# A nanobody against a Micrococcales AMP-binding enzyme

A phenylalanine on a strand, just after two glycines in a loop, marks this site on an AMP-binding enzyme from Micrococcales. Target and binder were modeled together, so every structure and binding outcome here is a prediction, not a measurement.

Target sequence, possibly a single domain of the enzyme: MFIVGGFNVYPAEIENVLRQHPAVNESAVVGVDDELMGSVGRAYVALLHDADPMPGADDLAAFCKTRLANYKVPRSFVIVNDFPRNSTGKVLKSKL

Starting nanobody: EVQLVESGGGLVQAGGSLRLSCVASGITLYDSFIAWYRQPPGNERDWVATIYRDETKYADSVKGRFTVSRDNAKNTLYLQMNSLEPEDTATYYCWDFDSEIWGQGTLVTVSS

The two are predicted to dock like this:
Amino acid sequence: MFIVGGFNVYPAEIENVLRQHPAVNESAVVGVDDELMGSVGRAYVALLHDADPMPGADDLAAFCKTRLANYKVPRSFVIVNDFPRNSTGKVLKSKL
Amino acid sequence: EVQLVESGGGLVQAGGSLRLSCVASGITLYDSFIAWYRQPPGNERDWVATIYRDETKYADSVKGRFTVSRDNAKNTLYLQMNSLEPEDTATYYCWDFDSEIWGQGTLVTVSS
């Protein structure tokens, strides 16, 4: 959970929305510090290698905007090849 | 083009009340994540309150004294400030999350 302008935002809600995107393999959402809002969201997204069309950050943001309240939409999207993981395969968000 | 115009600032004695307005164009306030900020003289901007649809959040320093409301027909946001203290002296701004546009601000001076 992170806080945007006094409102609670839950990474899992955003990650569940991103999972619905046909080009998305996996995502990890974190809160990042923001001088005005306290925090804003950042989404790290791994795409399916055969995605067609291949979405960019703007496409992923637009997908979220139709499915989430505007303050829950991540301010930034970072496309990644893979995620850092612990020995059990869990994504290590602290290493992003 | 998004524009936000604040008004209603002025000089008021401690314990008094004042209502600020923020008139918006280029956005629909009901669907916007809008915040009030204030900048005391010589200091950084401080968060005051945020409104999204029917939910409002307040900074601890203003809870119980300040109230945000919205008139959707006029596309206008209000900040009702009661029990004003000299520490409330600041330029007050409204700010839109999506566009990142600020208003030009309205000065509130609270005298003791």

Numbering is sequential along each chain, not by an antibody scheme. The site comprised the target's G5, G6 and F7, loop residues L36, M37, A69 and R75, and helical N70 and Y71. Each round mutated the best binder so far, called the reference.

Round 1. T50->V in CDR2 came with F97->W and D98->S in CDR3. T50 had hydrogen-bonded to the target's G5 backbone, F97 had contacted its M37, Y71 and R75, and D98 had hydrogen-bonded to its N70. The calculation strongly disfavored the set. No reliable pose emerged; removing two hydrogen-bonding groups while adding bulk may have contributed.

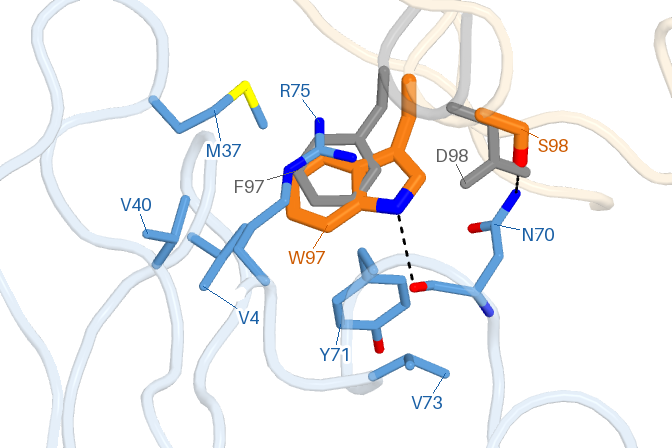
F97->W and D98->S near target M37, N70, Y71 and R75, with old side chains gray, new ones orange and target residues blue. In every panel, a dashed line is a polar contact in that particular model; the text counts only contacts that most of the models share.

Round 2. The mutations were F33->Y in CDR1, Y52->R in CDR2 and E100->R in CDR3. F33 had lain against target V4, G5, F7, M37 and Y71, Y52 against F7, A69 and Y71, and E100 had formed a salt bridge with R75. This variant was heavily disfavored and could not be placed with confidence. Charge repulsion from the target's R75 was one possible cause.

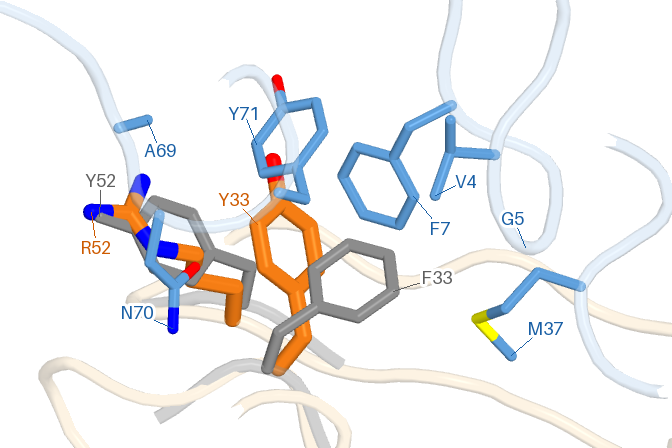
F33->Y and Y52->R near target F7, M37, A69 and Y71.

Round 3. Y52->W alone replaced the ring resting on target F7, A69 and Y71. The calculation favored it, and it became the reference. W52 kept those neighbors and reached N70, although the binder's D98 lost its hold on that residue. The broader indole probably covered the start of the target helix more fully.

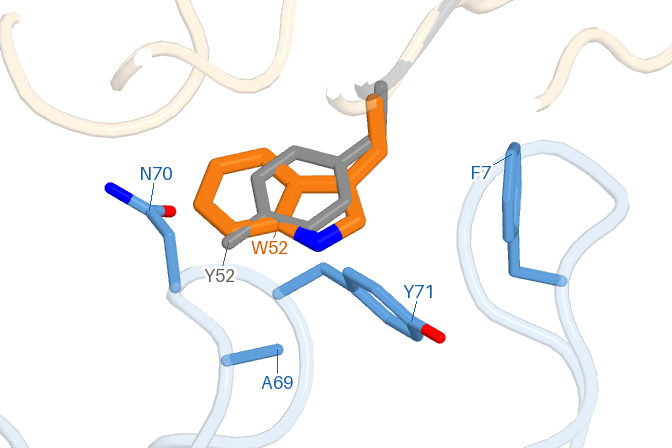
Y52->W beside target F7, A69, N70 and Y71.

Round 4. E55->N and T56->I in CDR2 joined F97->M. E55 had touched target F7, which T56 only grazed. In this reference, F97 contacted target V4, M37, V40, Y71 and R75, with a backbone hydrogen bond to R75. The trio was strongly disfavored. The CDR2 contacts persisted, but M97 met only N70 and Y71. Lost hydrophobic packing was a plausible cost, though not an isolated one.

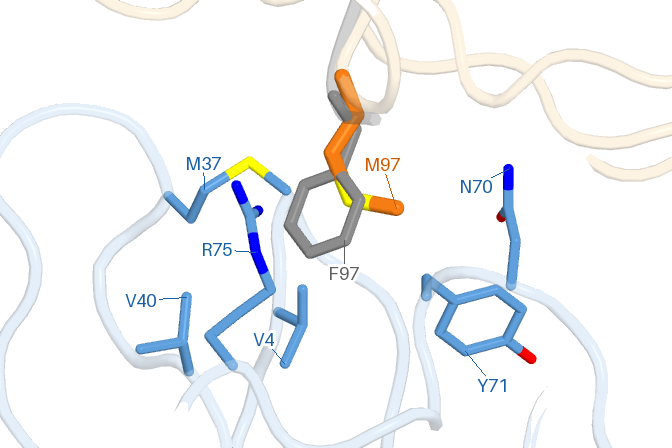
F97->M among target V4, M37, V40, N70, Y71 and R75.

Round 5. F97->V shortened the same well-surrounded side chain, with no other mutation. The calculation disfavored it by a wide margin. V97 touched only the target's M37. Binder D98 gained a hydrogen bond to N70 and a salt bridge to R75, but in this setting they apparently did not make up for the missing ring.

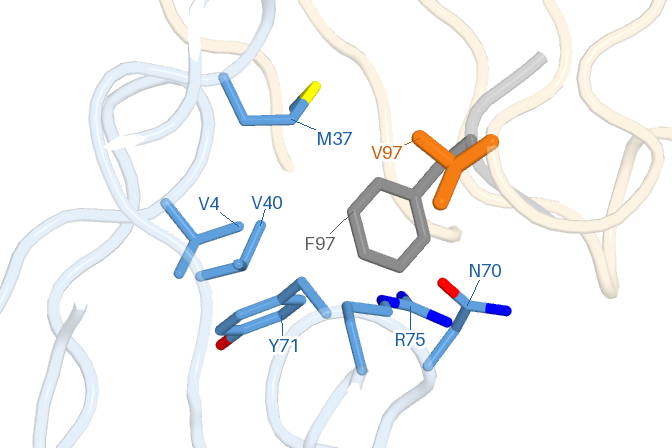
F97->V near target M37, Y71 and R75.

Round 6. F33->Q, W52->K and F97->L replaced three aromatics that had all touched the target's Y71. The result was sharply disfavored, with no dependable binding mode. Together the mutations probably removed too much of the flat, nonpolar surface around that tyrosine.

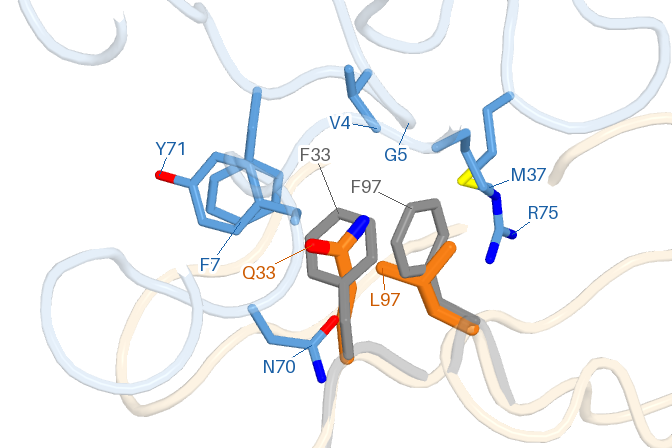
F97->L and F33->Q near target F7, M37, Y71 and R75.

Round 7. F33->L exchanged the ring that had met target V4, F7, M37 and Y71. The calculation was essentially indifferent, and the reference stayed. L33 retained F7 and Y71 and added a backbone hydrogen bond to N70. Aromaticity therefore seemed dispensable here if a suitable hydrophobic group remained.

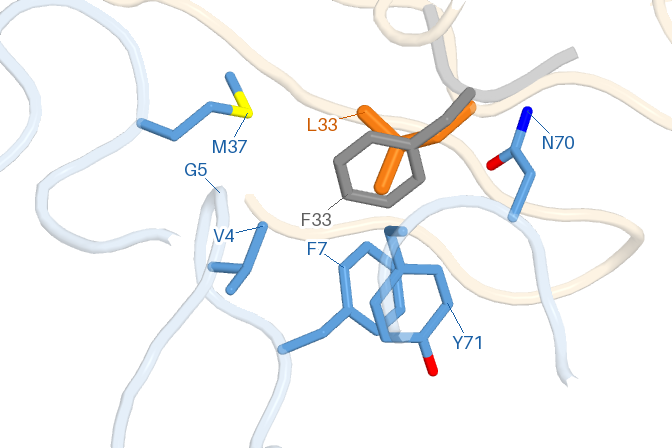
F33->L near target F7, M37, N70 and Y71.

Round 8. T50->V swapped a hydroxyl for a methyl in the residue that had hydrogen-bonded to the target's G5 backbone and leaned on F7. It was strongly disfavored. V50 still touched F7, but the hydrogen bond was gone, as was the contact between binder W47 and G5. Because threonine and valine are so similar in shape, the hydroxyl was probably what mattered.

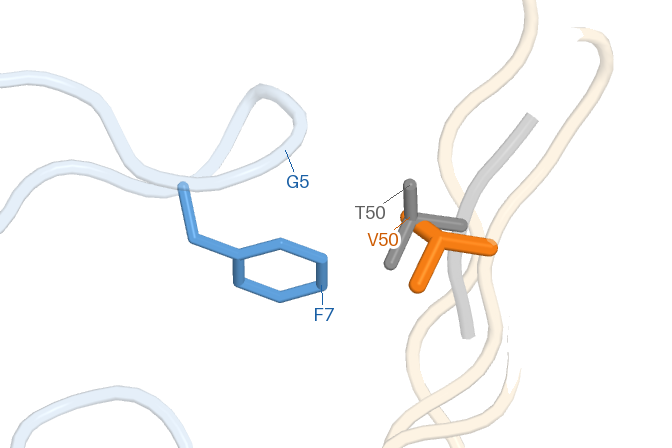
T50->V beside target G5 and F7.

Round 9. F33->L and F97->V were combined with E100->D. Both phenylalanines had touched target V4, M37 and Y71, while F97 and E100 had contacted R75. The calculation favored the combination, and all three mutations were carried forward. L33 sat on the target's N70 and Y71, V97 on M37, and D100 had no lasting partner. Binder E55 now hydrogen-bonded to Y71, D98 engaged both N70 and R75, and W52 left F7. Since neither F33->L nor F97->V had helped alone, the gain seemed to depend on their setting, perhaps through a slight reseating of the binder. E100->D was never tested separately.

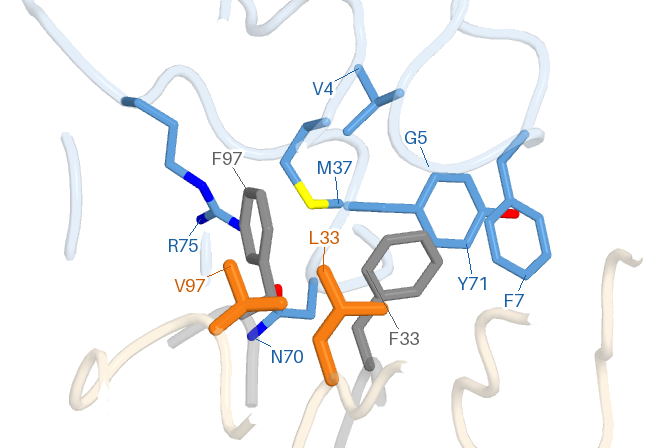
F33->L and F97->V near target M37, N70, Y71 and R75.

Round 10. I34->V removed one carbon from a CDR1 residue with no steady target contact. The calculation strongly disfavored the change. V34 did not engage the target either, so the contacts offered no explanation.

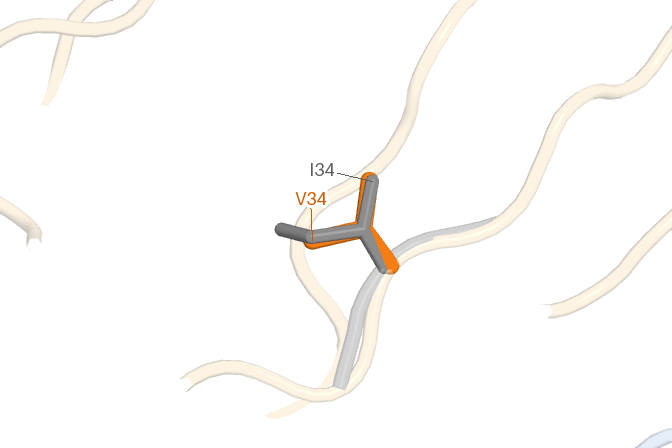
I34->V, with no target residue close enough to draw.

Round 11. W52->F reduced the ring system covering target A69, N70 and Y71. This was heavily disfavored, and the pose became uncertain. Phenylalanine has less surface than tryptophan and lacks the polar group that both it and the original tyrosine carried; either difference could have mattered.

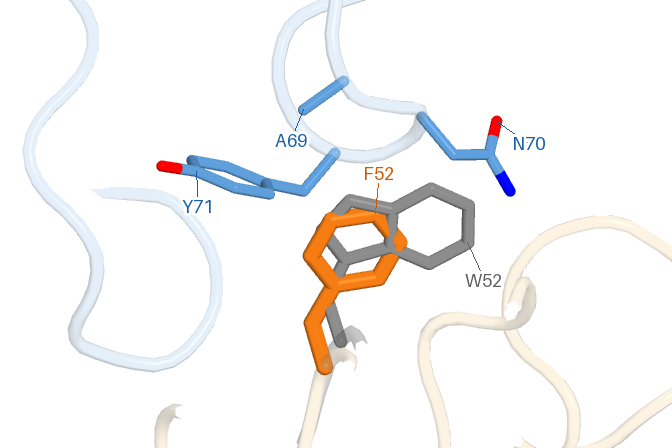
W52->F beside target A69, N70 and Y71.

Round 12. T56->Y and K57->R in CDR2 accompanied D98->I. T56 had brushed target F7, K57 had rested on G6 and F7, and D98 had bonded to N70 and R75. The set was strongly disfavored and yielded no trustworthy complex. Isoleucine could supply neither of the aspartate's polar bonds, though the bulkier CDR2 residues may also have interfered.

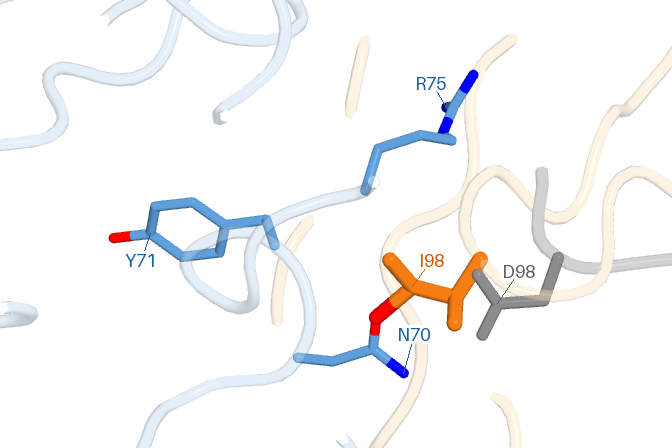
D98->I near target N70, Y71 and R75.

Round 13. L33->H, T56->L and K57->R altered the binder's contact with target N70 and Y71 and its edge along G6 and F7. The calculation disfavored them markedly and left the pose unresolved. A polar ring may have suited the target's Y71 less well than leucine did, but the three effects could not be separated.

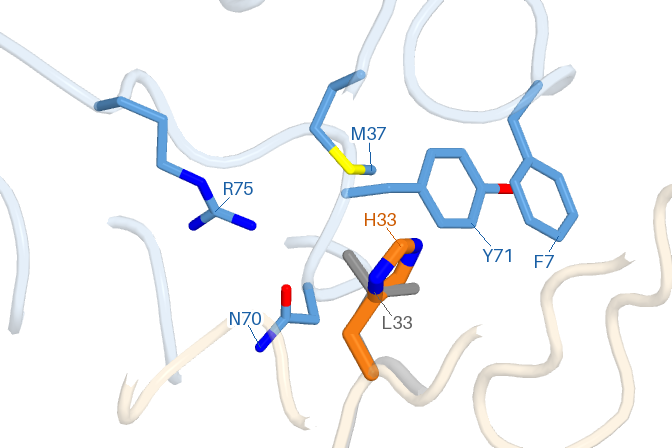
L33->H near target N70 and Y71.

Round 14. W52->H put a smaller, more polar ring in place of the indole on target A69, N70 and Y71. It was strongly disfavored, with no convincing placement. Histidine can donate a hydrogen bond as tryptophan can, so this result and round 11 together suggested that ring size was important.

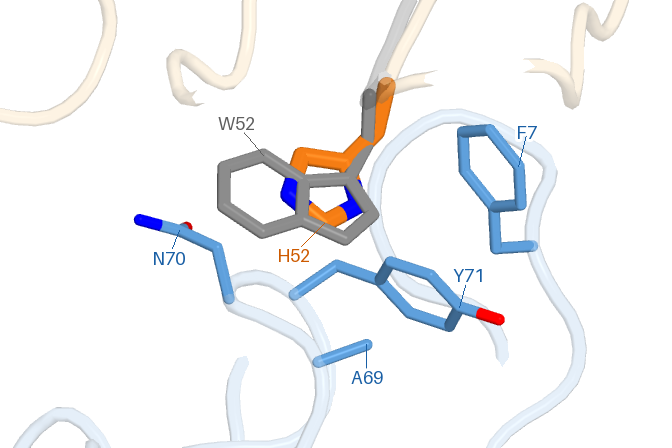
W52->H near target F7, A69, N70 and Y71.

Round 15. L33->I came with W95->L and V97->P in CDR3. L33 had touched target N70 and Y71, W95 had covered L36 and M37, and V97 had met M37. By a large margin, the calculation disfavored the variant, which had no settled pose. Less cover for the target's hydrophobic loop, or a CDR3 backbone constrained by proline, could have been responsible.

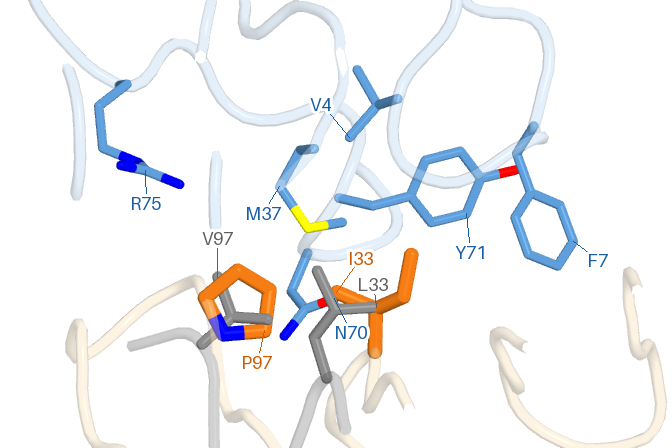
L33->I and V97->P near target M37, N70 and Y71.

Round 16. S32->A and I34->V in CDR1 were paired with K57->V. Only K57 had steadily touched the target, at G6 and F7. The calculation favored this set, making it the reference. V57 kept both contacts, while A32 and V34 made no lasting ones. A compact, nonpolar side chain may have suited the target's F7 better than lysine, but no variant isolated it. The contacts did not explain why I34->V, so costly alone, was tolerated here.

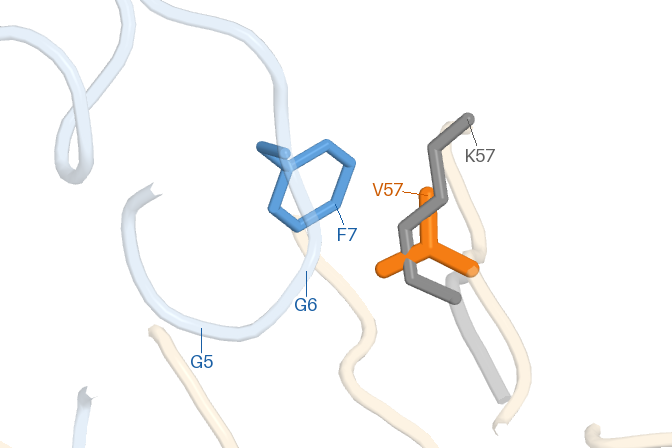
K57->V beside target G5, G6 and F7.

The round 16 design was the best overall and was strongly favored over the start, with a confidently predicted interface. It carried S32->A, F33->L, I34->V, Y52->W, K57->V, F97->V and E100->D.

Final nanobody: EVQLVESGGGLVQAGGSLRLSCVASGITLYDALVAWYRQPPGNERDWVATIWRDETVYADSVKGRFTVSRDNAKNTLYLQMNSLEPEDTATYYCWDVDSDIWGQGTLVTVSS

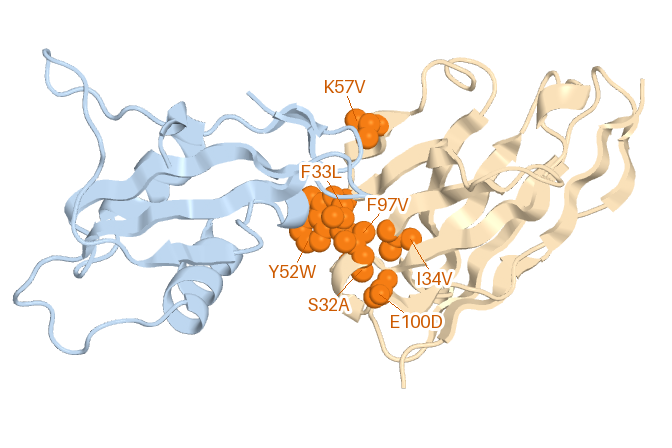
The final complex, with the target pale blue, the binder pale orange and side chains that differ from the start as orange spheres.

For this target, the predictions favor a large aromatic at binder position 52, best of all tryptophan, over target A69, N70 and Y71, with leucine or phenylalanine at 33. They also favor a hydroxyl at 50 for the target's G5 backbone. In the best model, binder W47 and V57 lined the target's glycine loop, with V57 also on F7. Binder Y37, W95, V97 and W102 covered the target's hydrophobic L36 and M37, and Y37 hydrogen-bonded to the L36 backbone. Two acids completed the interface: binder E55 at target Y71, and binder D98 at target N70 and R75. Most of these supporting residues were never tested singly.

The predictions argue against smaller rings at 52, removing the hydroxyl at 50, and making F97->V or I34->V without their accompanying mutations. Replacing D98 or introducing arginine was also disfavored, though only ever in combination with other changes.